The target is a phosphotyrosine protein phosphatase I domain-containing protein from Methanoplanus.

Target sequence: MAKKRRILFICTYNSVRSQIAEAIINSRYSERFHAESAGLIPGGVDPYAISALNMRGIETLYLKSKSIGQISDRKYSLIVFLCENAYLRAEYLPVSDITECRFVSLPPGKSIDPVSAYSRLTDILINMFETDPLFN

Starting nanobody, numbered sequentially like the target: QVQLVESGGALVQPGGSLRLSCAASGFISSNAALRWYRQAPGKEREWVAGMLSATGLTSYEDSVKGRFTISRDDARNTVYLQMNSLKPEDTAVYYCNVLDRRNYWGQGTQVTVSS

The predicted pose of the binder on its target:
Amino acid sequence: MAKKRRILFICTYNSVRSQIAEAIINSRYSERFHAESAGLIPGGVDPYAISALNMRGIETLYLKSKSIGQISDRKYSLIVFLCENAYLRAEYLPVSDITECRFVSLPPGKSIDPVSAYSRLTDILINMFETDPLFN
Amino acid sequence: QVQLVESGGALVQPGGSLRLSCAASGFISSNAALRWYRQAPGKEREWVAGMLSATGLTSYEDSVKGRFTISRDDARNTVYLQMNSLKPEDTAVYYCNVLDRRNYWGQGTQVTVSS
């Protein structure tokens, strides 16, 4: 049995980008990865993020918005920051000797039309997980 | 492997200025976050300022915005924190931090703002 790598996705509020990333990995890439997510200041899971995932048949009922401090006792091989604010400000990191940290630039989350914006963000993340060596 | 050494901490009067330096040894990639934290006696360590290495984008804690400036000198492999209009509340040990695949911390430099 191959051992899954544990990934932590971080954004400021753990509401949109990191939740979508977690859900995609656990739904479509679970043979290689197990994902969790956290934020600096938990803001609740955004209903439009849930809608974007559900439209693609991705399970969302288990998703929770949480702080990095709430998961500080866990270990990850990869931590991916999905917004500049979190990358520049996060103080607590659940790291070990083997943990890598990366920043991935994503489009701004804010939009006048969050339905369209979060659907496009979901597609960007799916493509990133398929093509970027970071996730292999 | 990155090692960080802060310097420039001193005793200053309110309204004064200081520039902290953080000399880095080792390679800092373009994907790095360059950060300053501080810890006052009996308090938790708090974030002060950060800079994204690739773009130079900066961000500041609200209480220091407009008074503090983070910068770097690539030739000297050094990160700076310029601190102006210092207040007694700024008294703390200031720590340099580089997040570049791994999380690297300096040992800190003491800043004291007092009459």

All structures and binding effects here are computed predictions, and none has been measured.

## Candidate 1

After S59A and L99F, the binder is predicted to bind far more loosely than the starting design, the first running best. Binder L99, in CDR3, lies among target F81, Y87, L93 and C101, while S59, in CDR2, only grazes target L88. The variant has no reliable pose. Phenylalanine may be too bulky for that hydrophobic site, though the two changes cannot be separated.

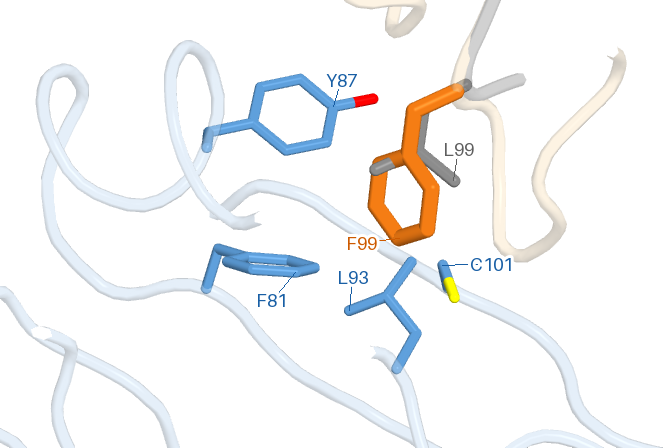
L99F laid onto the earlier pose near target F81, Y87, L93 and C101, with the old side chain gray, the new one orange and target residues blue. Only one of the repeated predictions is pictured each time, with dashes for its possible hydrogen bonds; a bond that most other predictions lack is treated as absent in the text.

## Candidate 2

Introducing R35Y and L57Y sharply decreases predicted affinity. Binder R35, in CDR1, hydrogen-bonds to the backbone of target Y87 and A90, where a helix runs into a loop, and rests against L88. Binder L57, in CDR2, touches target E84. No dependable pose emerges, plausibly because tyrosine cannot reproduce arginine's reach and multiple hydrogen-bond donors.

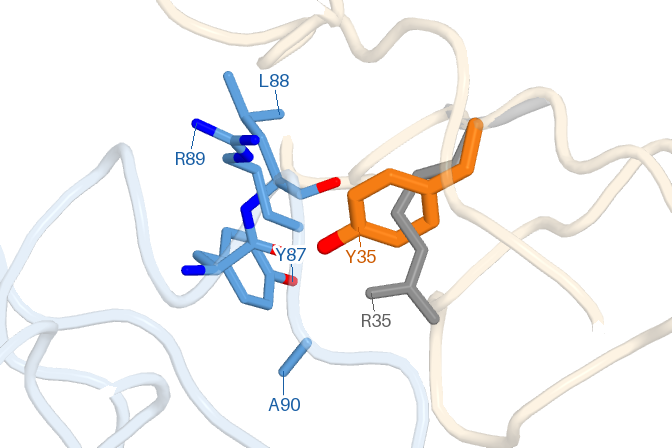
R35Y laid onto the earlier pose, beside target Y87, L88, R89 and A90.

## Candidate 3

Given A33Y and L57T, the model expects greatly diminished binding. Binder A33, in CDR1, sits against target Y87, and L57 against target E84. The variant cannot be placed with confidence. A ring may not fit where a methyl group did, although the shorter residue at 57 could contribute.

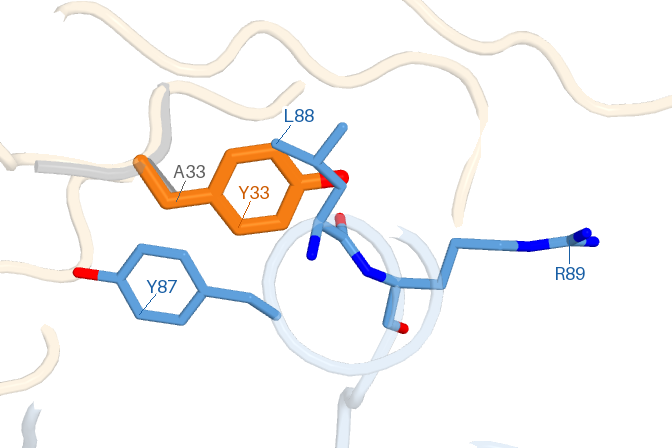
A33Y laid onto the earlier pose, beside target Y87, L88 and R89.

## Candidate 4

I'd call L99V with R102I a heavy loser for predicted binding. Valine shortens the side chain in the hydrophobic site, and isoleucine replaces a CDR3 arginine that hydrogen-bonds to the backbone of target D97 and T99 and touches I98. The pose becomes uncertain, perhaps because CDR3 is disturbed at two anchoring points.

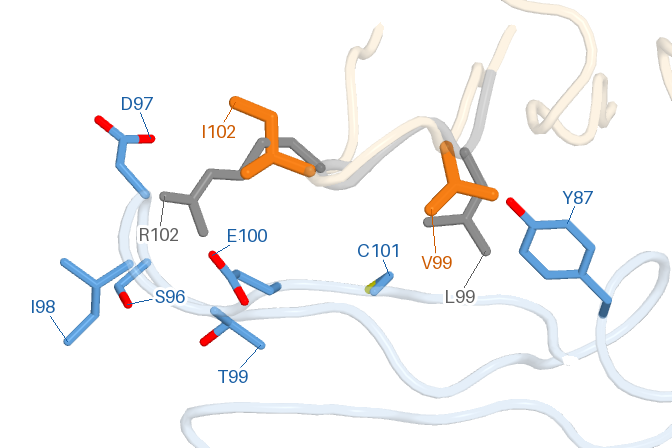
L99V and R102I, with target Y87 and the stretch from S96 to C101.

## Candidate 5

After A33M and R35K, the binder is expected to bind much more weakly. Both original residues contact target Y87, and no trustworthy pose remains without them. Methionine may crowd that tyrosine, while lysine keeps the charge but lacks the broad guanidinium group suited to bridging backbone carbonyls. Either could account for the loss.

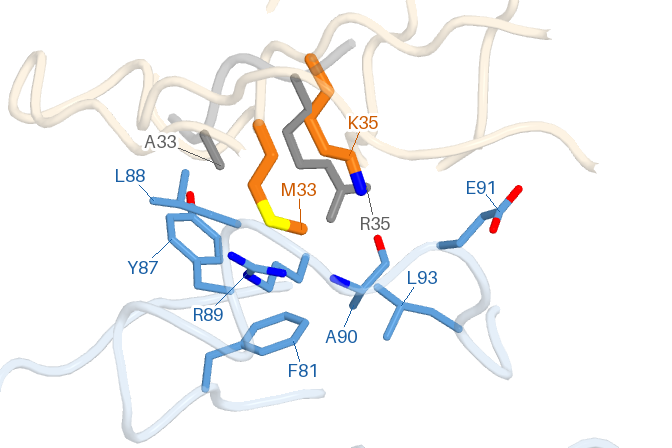
R35K and A33M, with target F81, Y87 through E91, and L93.

## Candidate 6

Introducing S59Y and R102I leaves predicted affinity about the same, and neither is kept. Binder Y59 lies against target N85, L88 and R89, a broader contact than serine makes. Binder I102 gives up arginine's backbone hydrogen bonds and just brushes target T99, while binder L99 loses target F81. Gains and losses may cancel, but R102I evidently need not destroy the pose.

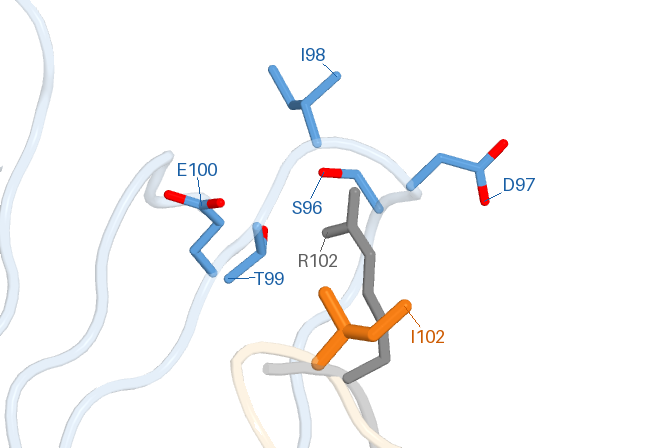
R102I beside the target stretch from S96 to E100.

## Candidate 7

Given M51V and L99I, the model expects diminished binding. Binder position 51, in CDR2, skims target L88 with either side chain. Binder I99 keeps the backbone hydrogen bond to target Y87 and the contacts with Y87, L93 and C101, but misses F81. Binder L52 also loses target F103. Thinner hydrophobic packing may explain the decline, though either change could cause it.

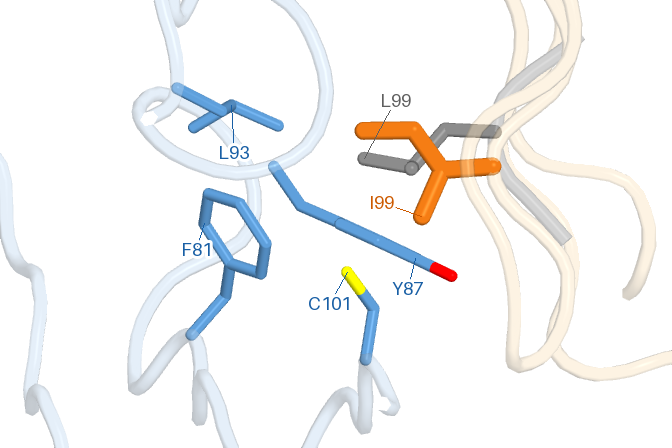
L99I among target F81, Y87, L93 and C101.

## Candidate 8

I'd call R35M with G50V a major loser for predicted binding, and the model finds no convincing pose. Methionine cannot donate arginine's hydrogen bonds to the backbone of target Y87 and A90. Valine adds bulk in CDR2 where glycine lightly touches target L88. Every replacement of binder R35 so far accompanies a collapse, which points toward the arginine.

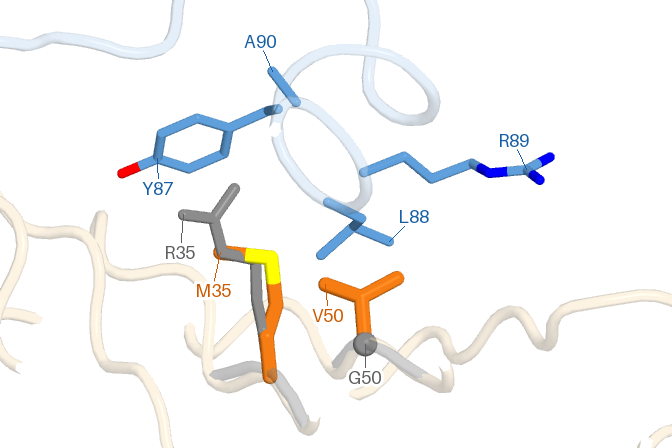
R35M and G50V laid onto the earlier pose, near target Y87 through A90.

## Candidate 9

After L52N and D100N, the binder is predicted to bind more tightly, and this becomes the running best. Binder L52, in CDR2, lies against target E84, Y87 and F103. Asparagine concentrates on E84 and hydrogen-bonds to it. Binder T55 now bonds to E84 too, and A33 gains a backbone hydrogen bond to target Y87. In CDR3, N100 grazes target C101, where aspartate has no steady contact. Polar partners probably suit the E84 carboxylate better than leucine does, though removing the charge at binder position 100 may also help.

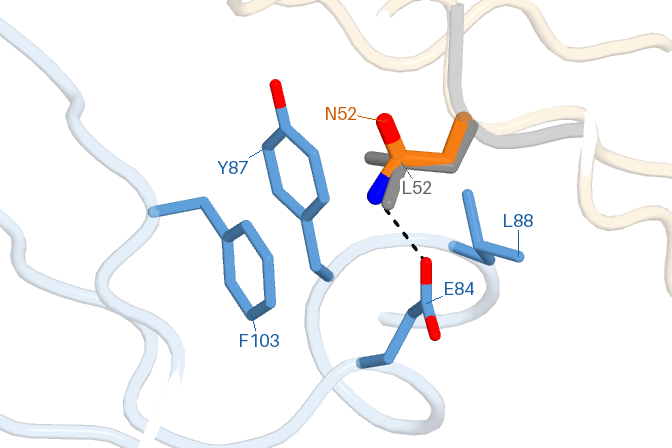
L52N with target E84, Y87, L88 and F103.

## Candidate 10

Introducing N31Q and L99I increases predicted affinity, and both join the running best. In CDR1, binder Q31 only brushes target Y87, losing the backbone hydrogen bond seen with asparagine. Binder I99 holds target F81 and C101 but loses Y87 and L93. These contacts do not explain the gain. L99I also appears in the lower-ranked candidate 7, so its effect may depend on the surrounding sequence.

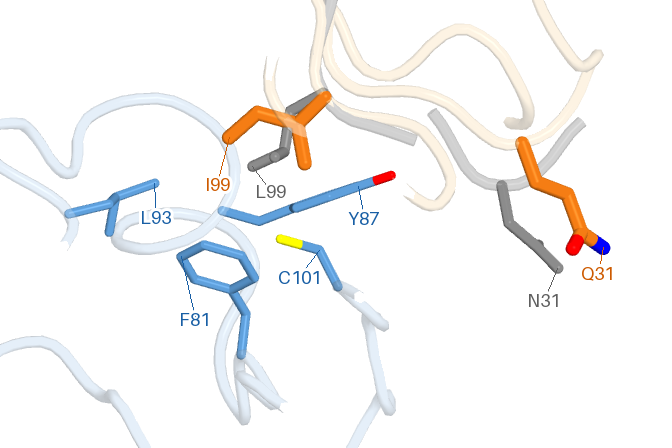
L99I and N31Q, with target F81, Y87, L93 and C101.

## Candidate 11

Given A33R and I99L, the model expects severely diminished binding and cannot settle on a pose. Binder A33 both touches target Y87 and makes a backbone hydrogen bond to it, while I99 meets target F81 and C101. Leucine at 99 supports a pose in earlier designs, so A33R is the likelier cause. Like tyrosine and methionine, arginine may be too large here.

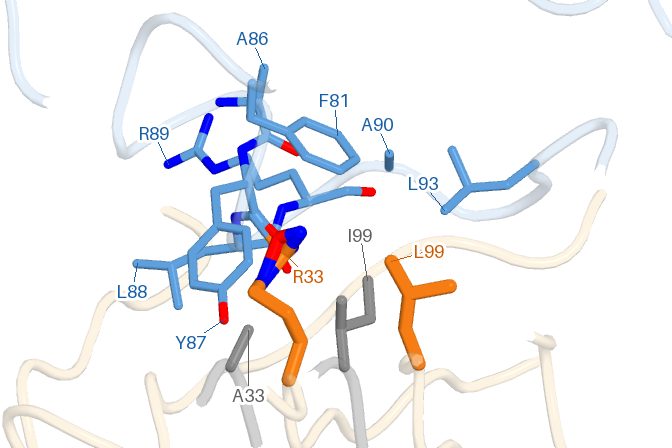
A33R and I99L, with target F81, A86 through A90, and L93.

## Candidate 12

I'd call I99G with N100I a big loser for predicted binding. Glycine removes the binder side chain that meets target F81 and C101, and isoleucine replaces a residue in only faint contact with C101. No credible pose results. An emptied hydrophobic site and a floppier CDR3 are plausible reasons.

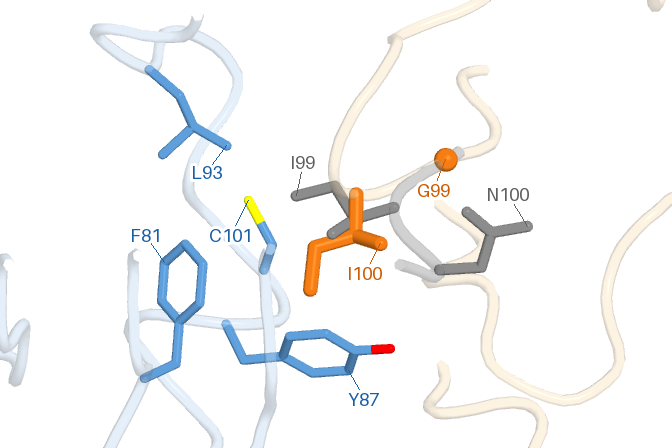
I99G and N100I near target F81, Y87, L93 and C101.

## Candidate 13

After I99V and N103R, the binder is expected to bind much as before, and the running best stands. Binder V99 keeps target C101 but no longer reaches F81. In CDR3, R103 trades asparagine's contact with target V95 for one with C101 and a hydrogen bond to the backbone of Y92. Binder R102 loses its contact with target I98. The new contacts may offset the smaller valine, which is tolerated here despite the outcome of candidate 4.

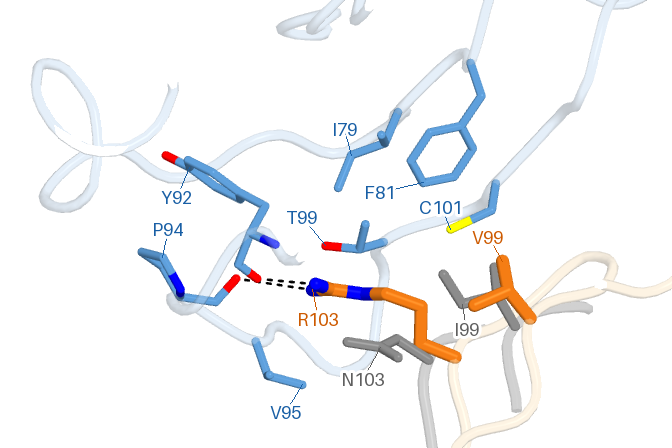
N103R and I99V, with target residues including F81, Y92, V95 and C101.

## Candidate 14

Introducing R35I and R102W drastically decreases predicted affinity, leaving no reliable pose. Both binder arginines hydrogen-bond to target backbone, R35 at Y87 and A90, and R102 at D97. Since candidate 6 survives the loss of R102, suspicion falls mainly on isoleucine's inability to donate at 35, although tryptophan's bulk may add to the damage.

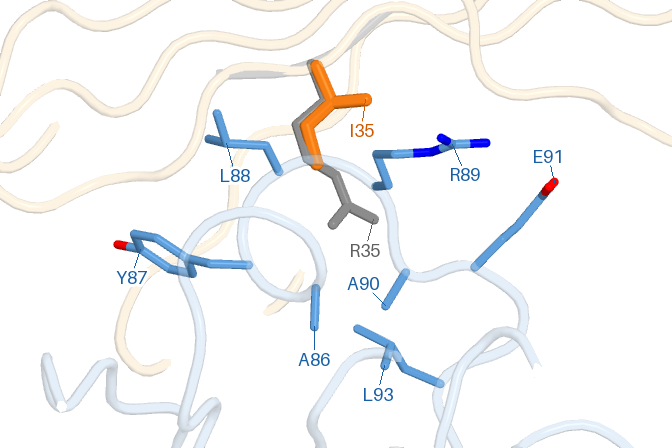
R35I laid onto the earlier pose, near target A86 through E91 and L93.

## Candidate 15

Given L57Y and N103L, the model expects improved binding, and both changes enter the running best. Binder Y57 retains the contact with target E84 and extends along the helix to L88. Binder L103 keeps target V95 and adds L93, a good chemical match for these nonpolar loop residues. Either or both may drive the gain. That L57Y is accommodated here further implicates R35Y in candidate 2.

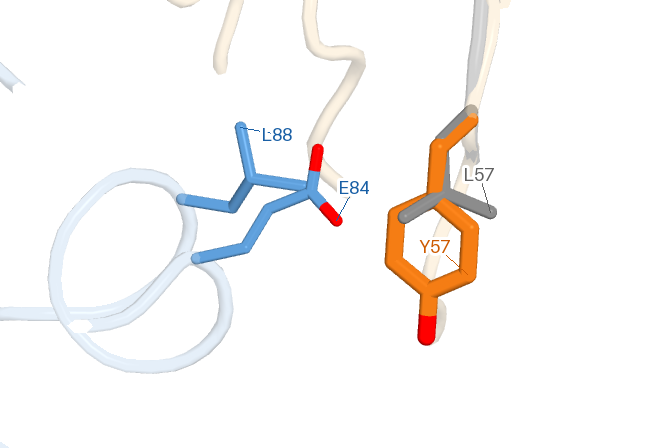
L57Y beside target E84 and L88.

## Candidate 16

I'd call N52F with I99L a loser for predicted binding. Binder F52 touches target E84, Y87 and F103 but cannot hydrogen-bond to E84. Binder L99 meets target F81, Y87 and C101, as isoleucine does in the running best. Backbone hydrogen bonds to target Y87 appear from binder L99 and Q31 but vanish from A33, and binder L103 loses target L93. The result mirrors candidate 9, suggesting that a polar partner for E84 outweighs broader packing.

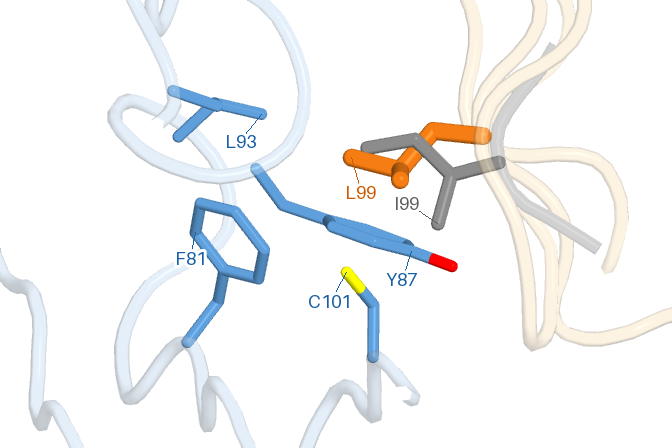
I99L among target F81, Y87, L93 and C101.

## Candidate 17

After S29G and S59D, the binder is predicted to bind about as before, so neither is carried forward. Binder position 29, in CDR1, has no steady target contact either way. Binder D59 forms a salt bridge with target R89, where serine merely skims L88. The charges match, but the cost of shedding water may cancel the benefit.

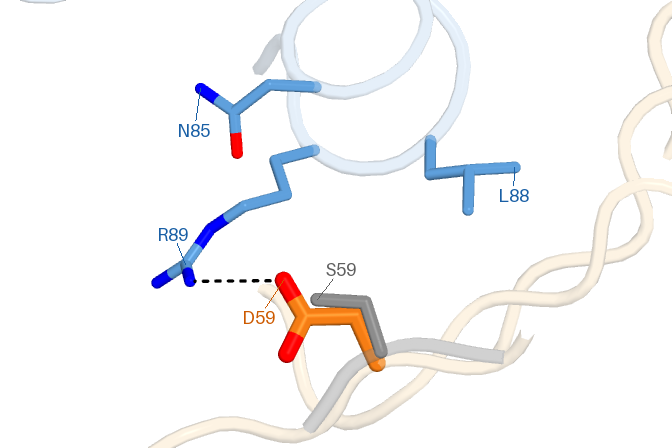
S59D near target N85, L88 and R89.

## Candidate 18

Introducing I99L and L103D decreases predicted affinity. Binder L99 adds target L93 to its contacts with F81, Y87 and C101. Binder A32 gains a backbone hydrogen bond to target Y87, and R102 bonds to the backbone of target T99. However, binder D103 loses target L93 and V95 and finds no steady partner. A carboxylate probably suits that nonpolar patch poorly, though I99L also appears in other lower-ranked candidates and may share the blame.

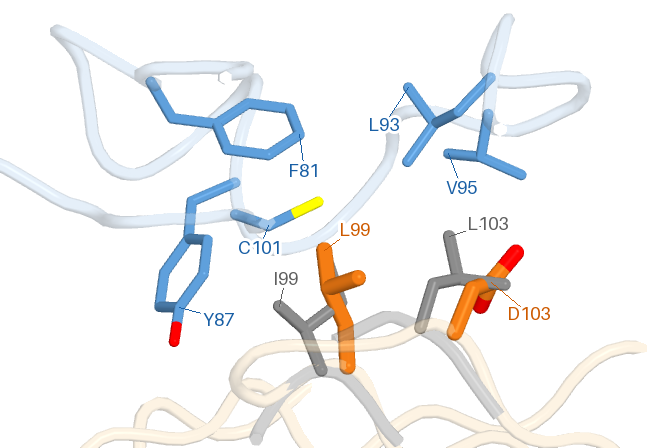
I99L and L103D, with target F81, Y87, L93, V95 and C101.

## The final design

The best design overall is candidate 15, which carries N31Q, L52N, L57Y, L99I, D100N and N103L. It has a confidently modelled interface and is predicted to bind far better than the start.

Final sequence: QVQLVESGGALVQPGGSLRLSCAASGFISSQAALRWYRQAPGKEREWVAGMNSATGYTSYEDSVKGRFTISRDDARNTVYLQMNSLKPEDTAVYYCNVINRRLYWGQGTQVTVSS

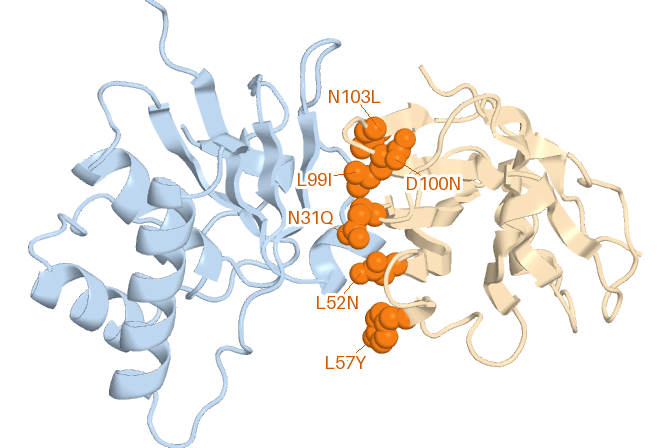
The whole final complex, with the target pale blue, the binder pale orange and the side chains that differ from the start as orange spheres.

## What this target wants

The predictions favor a binder that grips the exposed backbone from target Y87 to A90. Binder R35 appears central, since tyrosine, lysine, methionine and isoleucine there all accompany loss of the pose. Framework Y37 and W47 bond to the same stretch, and R45 to target Y92, though none of these is varied. Binder position 33 seems to need a small residue against target Y87, as tyrosine, methionine and arginine all fare badly. Every candidate pairs two changes, so these assignments remain inferences.

Around target E84, the predictions favor hydrogen-bond donors, binder N52 and T55, with Y57 extending toward target L88. Leucine and phenylalanine at 52 both belong to designs with weaker predicted binding.

In CDR3, they favor a medium aliphatic side chain at 99 against target F81, Y87 and C101. Isoleucine features in the best design, leucine and valine can support a pose, and phenylalanine and glycine look risky. At binder position 103, leucine suits target L93 and V95, arginine is tolerated and aspartate is best avoided. Binder R101 pairs backbone to backbone with target C101, and R102 holds target D97 and I98, though it seems less critical than R35. Extra contacts from binder position 59, whether aromatic or charged, bring no clear predicted gain in the pairings tried.